# Reshaping a minibinder against a Stenotrophomonas Lrp/AsnC regulator

The target was an Lrp/AsnC family transcriptional regulator from an unclassified Stenotrophomonas, possibly a single domain of it.

Target sequence: MSLVMVLEIESGVTLDNVAQTLRTLEATIDRNRFIRGGLLPGSKCGFGLKVHPVSVPVRTRHVHVEWEVGLTMTFHFRAAYMLDSLTDIYALIELFAEQHRHRFVLSFQYERVYAVRDEAGLDLVWKIS

Its binding site spanned a helix, several strands and loops, including the C-terminal tail. A 63-residue minibinder faced this surface with two helices.

Starting binder sequence: NKFTKKEEKVIETFVDILLAFARRGDLSEEEGKEKIEEVAKRMKGKYPKSVYEEMEKRFLERL

Backbone model:
């Protein structure tokens, strides 16, 4: 079992929106209609995708926002590749924020916030170069 | 305050991940120290050395 970073993305986001970002990063994904997961390119960090047919509240602890989640990504990483995985995840959310308007929260296991995107922009707690 | 609000968040977020792995047995104490050194290198002086020393201190105290 691996530990996870969780990305909760505002409703209105589509699988195509996420696929665009993943493709730009050259992630390994199935380009057919059932994108369920894949590997990030640098670290080979595994990720999963869940579309919410009915939007749900943001689950991350202590986050109080008016928007609801339409798509959740989970990123599975191991201790040995921790820093490379985090680097890939941060590259993904930066590119997603550049390509799309949706708000989001990145957290460690829904507990602690690592990044927030709102209407003013993207706020990262920290980033590894 | 010894650390800025941003520095505190940096310390706590990284320590949380290290502790999660260490408590599962997936990261040794020595490997945790090595990850902190690697973070310091990758951040290339963005934060003072005392930030990374505090990461290590909190990691070791909370194991």
């Amino acid at each position: 079992m691996s530990l996870v970073m969780v990305l909760e993305i505002e409703s209105g986001v589509t699988l195509d929106n996420v696929a665009q970002t993943l493709r730009t990063l050259e992630a390994t994904i199935d380009r057919n209609r059932f994108i369920r997961g894949g590997l990030l390119p640098g670290s080979k960090c595994g990720f999963g995708l869940k579309v919410h047919p009915v939007s749900v509240p943001v689950r991350t602890r202590h986050v109080h926002v008016e928007w609801e989640v339409g798509l959740t990504m989970t990123f599975h990483f191991r201790a040995a590749y921790m820093l490379d995985s985090l680097t890939d995840i941060y590259a993904l959310i930066e590119l997603f924020a550049e390509q799309h308007r949706h708000r989001f929260v990145l957290s460690f296991q829904y507990e602690r916030v690592y990044a927030v995107r709102d209407e003013a922009g993207l706020d990262l707690v920290w980033k590894i170069s | 305050n010894k650390f800025t609000k941003k520095e505190e968040k940096v310390i706590e977020t990284f320590v949380d991940i290290l502790l999660a792995f260490a408590r599962r047995g997936d990261l040794s104490e020595e490997e945790g120290k090595e990850k902190i050194e690697e973070v310091a290198k990758r951040m290339k002086g963005k934060y003072p050395k005392s930030v990374y020393e505090e990461m290590e201190k909190r990691f070791l105290e909370r194991l």

All structures and outcomes here were computed, not measured, and may be mistaken. Each variant was built from, and compared with, the working design, the best one up to that point.

## 1. Lys9Arg + Glu37Lys

Lys9Arg + Glu37Lys left predicted binding essentially unchanged. On helix 1, Lys9 had grazed target Val125; arginine packed against it and formed a salt bridge with target Asp123. Position 37 made no lasting contact either way. Binder Thr13 lost its hydrogen bond to target Trp126, perhaps offsetting the bridge. Neither replacement was kept.

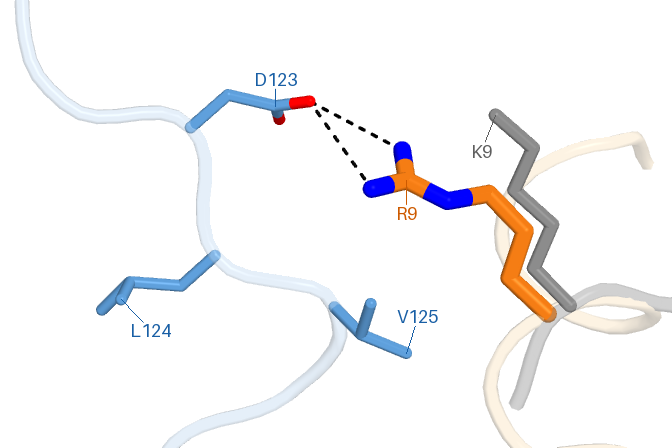
Lys9Arg beside target Asp123 and Val125, with the old side chain gray, the new one orange and target residues blue. Only one of the repeated predictions is pictured each time, with dashes for its possible hydrogen bonds; only those that persist from model to model count as bonds in the text.

## 2. Leu18Tyr + Phe21Leu

Leu18Tyr + Phe21Leu brought a large predicted loss. Both original helix 1 residues had touched target Met82, and Phe21 also reached target Leu3, Phe77, Arg78 and Ala79. Leucine may have underfilled this largely hydrophobic patch, or tyrosine crowded it, but the variant could not be placed reliably.

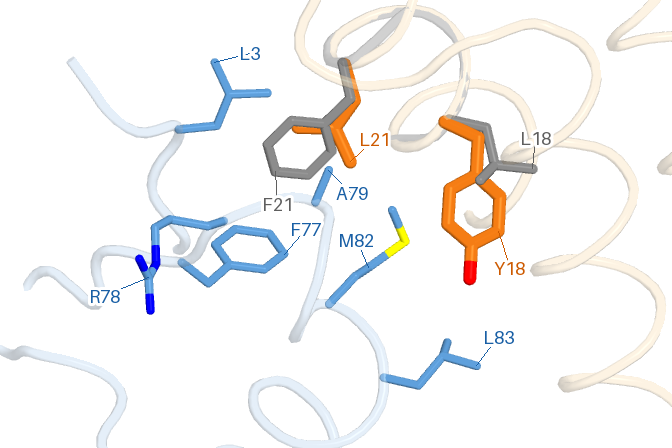
Phe21Leu and Leu18Tyr overlaid on the earlier pose, near target Leu3, Phe77 and Met82.

## 3. Asp16Thr + Arg24Tyr + Asp26Asn + Glu38Leu

Asp16Thr + Arg24Tyr + Asp26Asn + Glu38Leu was computed to be strongly unfavorable, with no trustworthy pose. Binder Asp16 had formed a salt bridge with target Arg112, and binder Arg24 a hydrogen bond to the backbone of target Met1. Neutral threonine could not preserve the bridge, one possible cause among several.

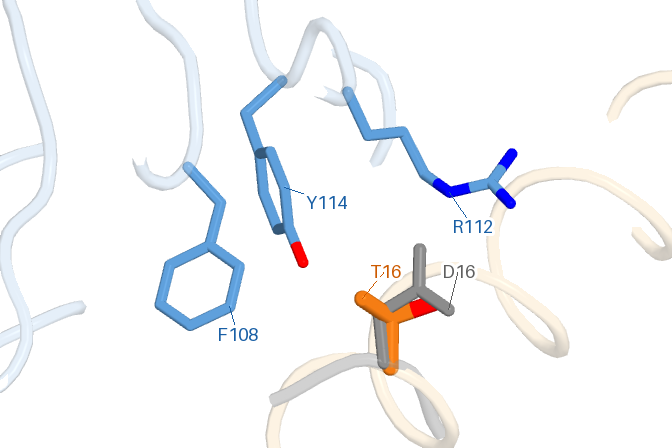
Asp16Thr overlaid on the earlier pose, near target Phe108, Arg112 and Tyr114.

## 4. Thr13Lys + Leu18Ile + Phe21Glu + Glu38Phe

A large predicted loss followed Thr13Lys + Leu18Ile + Phe21Glu + Glu38Phe. Thr13, on helix 1, had nestled against target Arg112, Tyr114 and Val125. The new geometry was uncertain, but lysine beside that arginine, or glutamate in Phe21's hydrophobic seat, could have been costly.

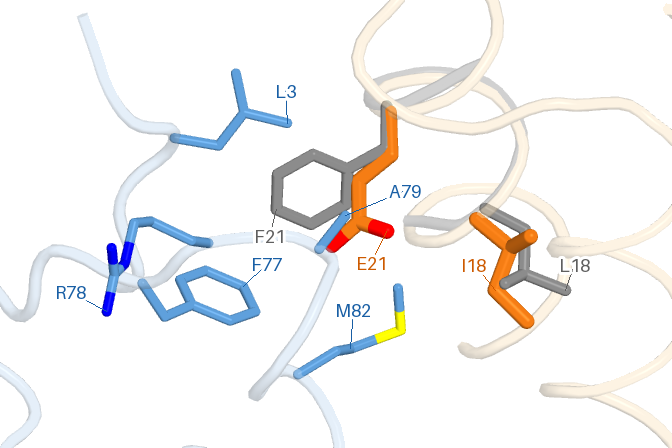
Phe21Glu and Leu18Ile overlaid on the earlier pose, near target Leu3, Phe77 and Met82.

## 5. Val39Leu + Lys46Gln

Val39Leu + Lys46Gln gave a predicted gain and became the working design. On helix 2, Val39 had touched target Leu83; the longer leucine reached target Ile128 too. Loop residue 46, previously without a lasting contact, now brushed target Lys127. Extra hydrophobic packing was a plausible explanation, although neither replacement was tested alone.

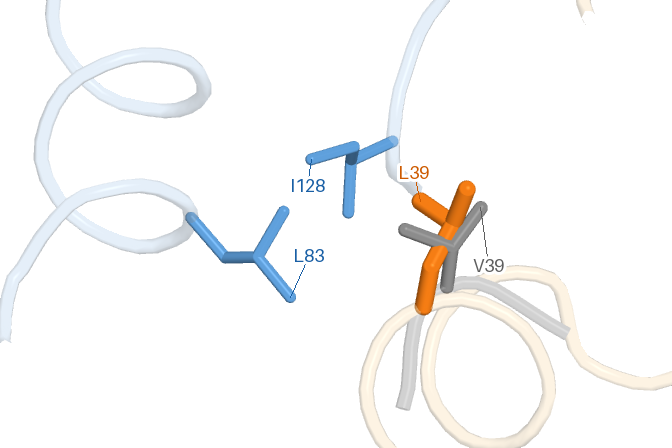
Val39Leu with target Leu83 and Ile128.

## 6. Lys6Phe + Lys9Ile + Glu12Tyr + Thr13Leu

Lys6Phe + Lys9Ile + Glu12Tyr + Thr13Leu was computed to be very unfavorable. Phe6 gave up lysine's hydrogen bonds to the target backbone at Leu124 and Val125. Tyr12 traded a salt bridge with target Arg112 for a hydrogen bond and packing, while Leu13 lost touch with target Val125 and Trp126. Greasier side chains apparently fitted this edge poorly.

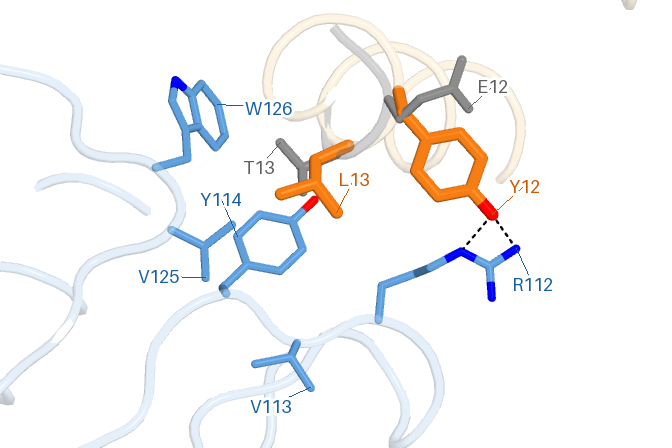
Thr13Leu and Glu12Tyr with target Arg112, Tyr114 and Trp126.

## 7. Lys6Met + Phe14Tyr + Asp16Gln + Phe21Trp

With Lys6Met + Phe14Tyr + Asp16Gln + Phe21Trp came a large predicted loss. Trp21 kept phenylalanine's partners, and Tyr14 added target Trp126. However, Met6 dropped the hydrogen bonds to the target backbone, and Gln16 touched target Arg112 without a salt bridge. Aromatic packing seemingly could not compensate.

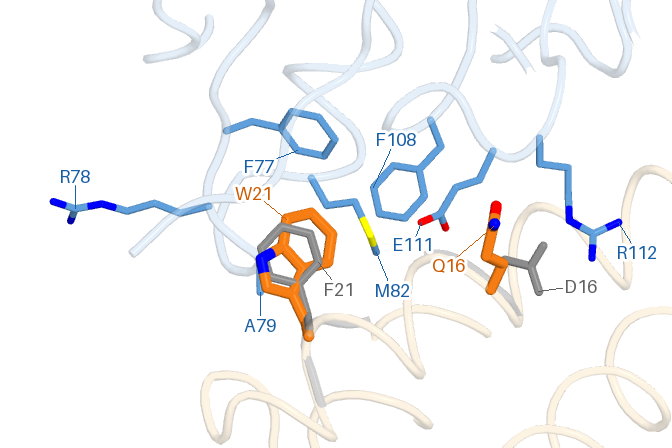
Phe21Trp and Asp16Gln with target Phe77, Met82, Phe108 and Arg112.

## 8. Thr13Ile + Glu38Val + Arg42Gln + Met43Asp

Thr13Ile + Glu38Val + Arg42Gln + Met43Asp produced a steep predicted loss and no dependable pose. The replacements removed the Thr13 hydroxyl, which had bonded to target Trp126, and the Arg42 charge on helix 2, which had paired with target Asp84. Either might have contributed.

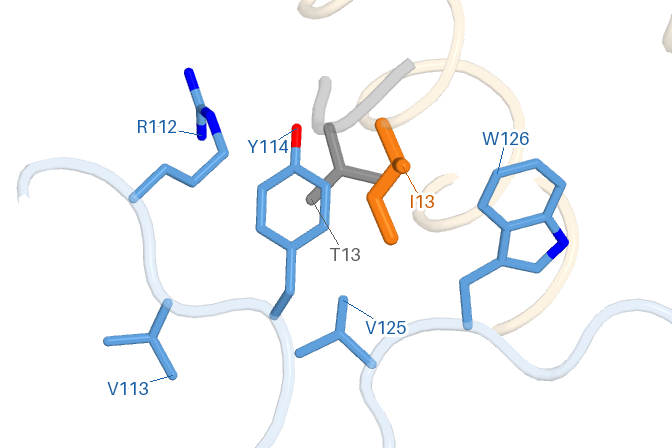
Thr13Ile with target Tyr114, Val125 and Trp126.

## 9. Lys6Met + Ile17Val + Leu39Trp + Gln46Glu

Lys6Met + Ile17Val + Leu39Trp + Gln46Glu was computed to be highly unfavorable. On helix 1, the shorter Val17 touched target Phe77 but no longer reached target Leu86. Bulky Trp39 exchanged target Ile128 for Trp126, and Met6 again lacked lysine's hydrogen bonds. A poorer hydrophobic fit was one possible reason.

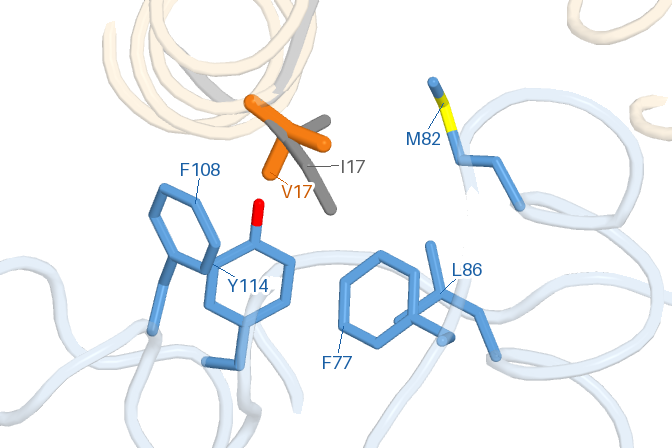
Ile17Val with target Phe77, Met82, Leu86 and Phe108.

## 10. Phe14Trp + Asp16Val + Phe21Asp + Gln46Arg

For Phe14Trp + Asp16Val + Phe21Asp + Gln46Arg, the predicted loss was large and the pose unresolved. Valine could not maintain the salt bridge to target Arg112, and Asp21 put a charge where a ring had packed. Tryptophan may also have overfilled Phe14's place against target Met82 and Leu83.

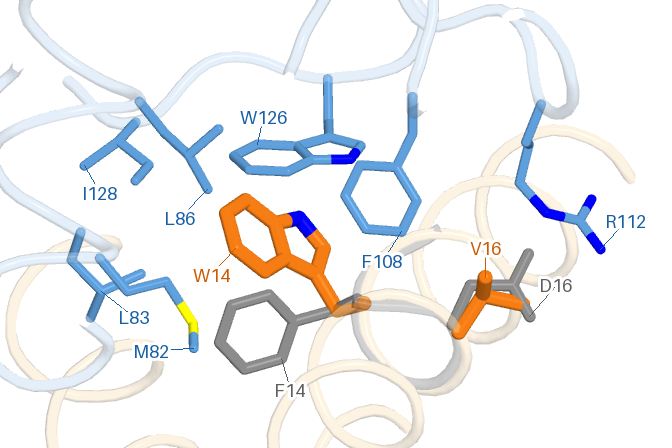
Phe14Trp and Asp16Val overlaid on the earlier pose, near target Met82, Leu83 and Arg112.

## 11. Thr13Gln + Phe14Val + Ala20Ile + Lys35Val

Thr13Gln + Phe14Val + Ala20Ile + Lys35Val was computed to be sharply unfavorable. The binder adopted a different pose: residue 13 left target Tyr114 for the backbone of target Ser129, and residue 20 moved from target Leu3 and Phe108 to Trp126. The rearrangement obscured any individual cause.

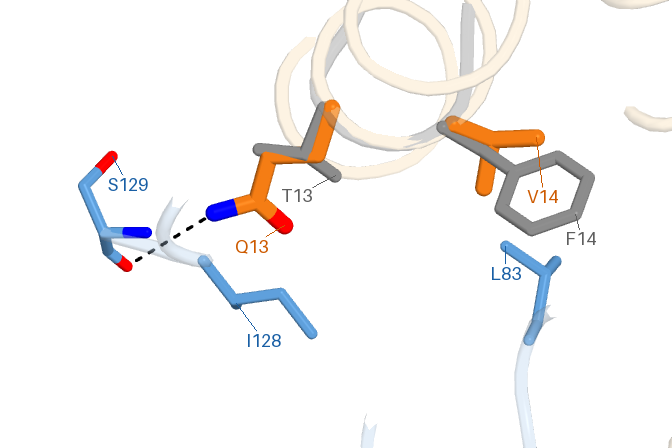
Thr13Gln and Phe14Val near target Leu83, Ile128 and Ser129, with the old binder overlaid on the new pose.

## 12. Lys9Arg + Val10Pro + Ile17Met + Tyr47Phe

Lys9Arg + Val10Pro + Ile17Met + Tyr47Phe was computed to be favorable, and all four were carried forward. Met17 kept target Met82, Leu86 and Phe108 while adding Met5, Phe77 and Tyr114, suggesting that a long, flexible side chain suited this pocket. Arg9 paired with target Asp123, Pro10 met target Val125 and Trp126, and Phe47 grazed the latter. Binder Lys6 lost its hydrogen bonds to the target backbone, so these appeared dispensable here. No single replacement could be credited.

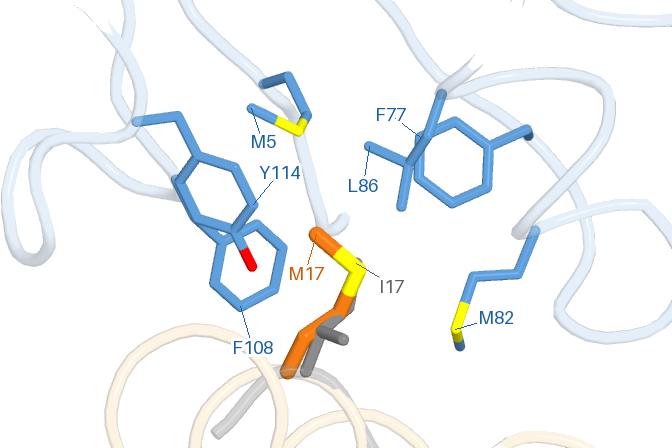
Ile17Met with target Met5, Phe77, Met82, Leu86, Phe108 and Tyr114.

## 13. Thr13Ser + Leu39Ile

Thr13Ser + Leu39Ile was predicted to be roughly neutral and was not adopted. Serine, also small and hydroxyl-bearing, preserved the hydrogen bonds to target Tyr114 and Trp126. Ile39 retained target Leu83 but released Trp126 and Ile128, with little apparent cost.

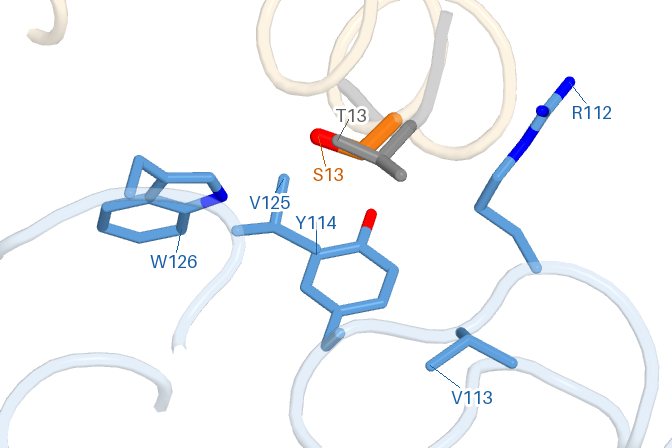
Thr13Ser with target Arg112, Tyr114 and Trp126.

## 14. Pro10Val + Leu39Ile

Pro10Val + Leu39Ile made little computed difference, leaving the working design as it was. Val10 kept target Trp126 but lost Val125, and Ile39 again touched only target Leu83. Proline therefore seemed unnecessary for the earlier gain.

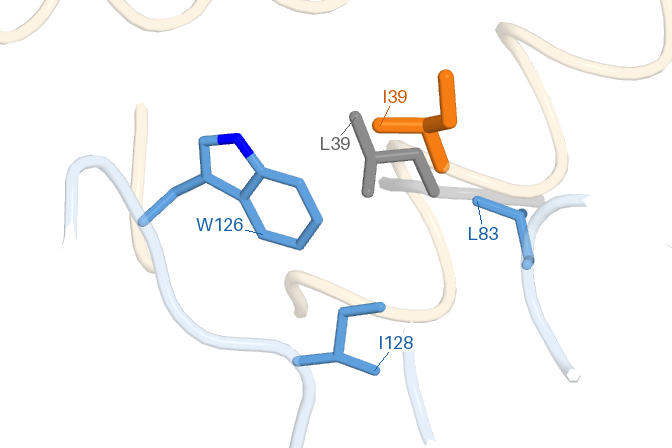
Leu39Ile with target Leu83, Trp126 and Ile128.

## 15. Phe14Gly + Ala20Ile

Phe14Gly + Ala20Ile yielded neither a predicted gain nor a loss and was set aside. Glycine gave up packing against target Met82, Leu83 and Trp126, while Ile20 kept alanine's partners, target Leu3 and Phe108. The binder also lost Thr13's hydrogen bonds and Glu12's salt bridge. The contacts did not explain this tolerance.

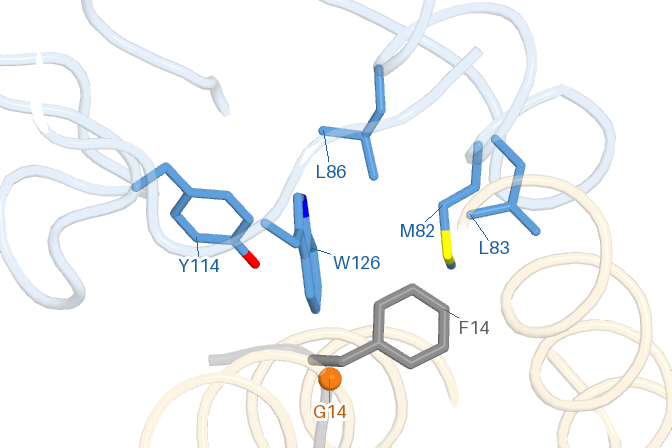
Phe14Gly with target Met82, Leu83 and Trp126.

## 16. Glu12Arg + Arg24Ile

Glu12Arg + Arg24Ile delivered a predicted gain and was kept. Ile24 stayed against target Leu3 but lost the hydrogen bond to target Met1. Arg12 packed against target Arg112, replacing a salt bridge with neighboring like charges. A nonpolar partner for Leu3, or a new bridge between binder Asp26 and target Arg78, may have outweighed those costs.

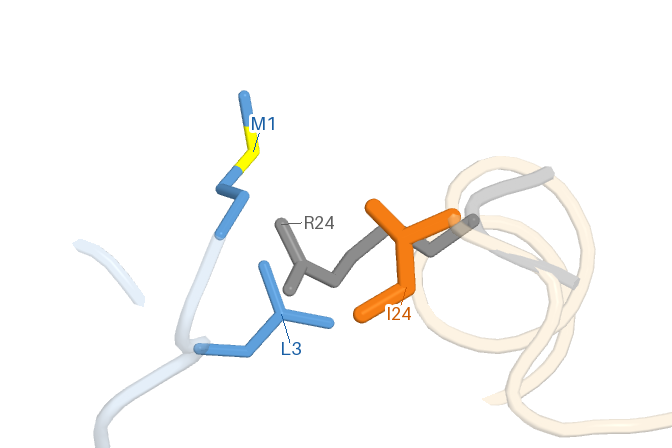
Arg24Ile with target Met1 and Leu3.

## What the predictions favored

Variant 16 was the best design overall, a large predicted gain over the start, with a confidently modelled interface. It carried Lys9Arg + Val10Pro + Glu12Arg + Ile17Met + Arg24Ile + Val39Leu + Lys46Gln + Tyr47Phe.

Final binder sequence: NKFTKKEERPIRTFVDMLLAFARIGDLSEEEGKEKIEELAKRMKGQFPKSVYEEMEKRFLERL

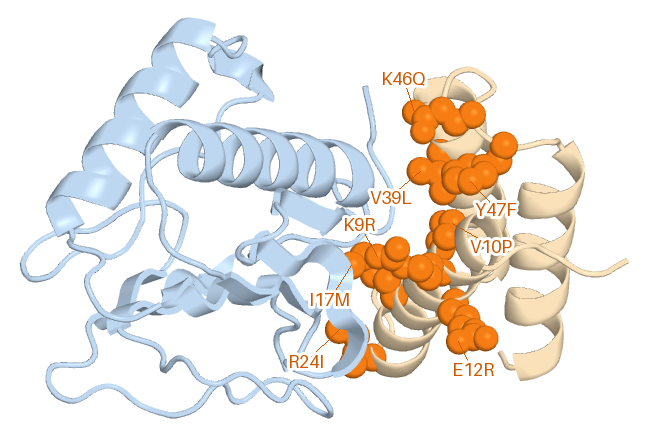
The final complex, with the target pale blue, the binder pale orange and side chains that differ from the start as orange spheres.

Because replacements always came in groups, preferences at single positions remained inferences. The predictions favored a hydrophobic center on the binder: flexible methionine at 17 and phenylalanine at 21 against target Phe77, Met82 and Phe108, supported by isoleucine at 24 and leucine or isoleucine at 39. Around it, they favored retaining binder Asp16 opposite target Arg112, binder Arg42 opposite target Asp84, and a small threonine or serine at 13. Binder positions 10 and 14 could tolerate some change.

The changes to avoid were those seen only in large predicted losses, chiefly enlarging binder residue 13, neutralizing Asp16, and replacing Phe21, whether with an acid, leucine or tryptophan.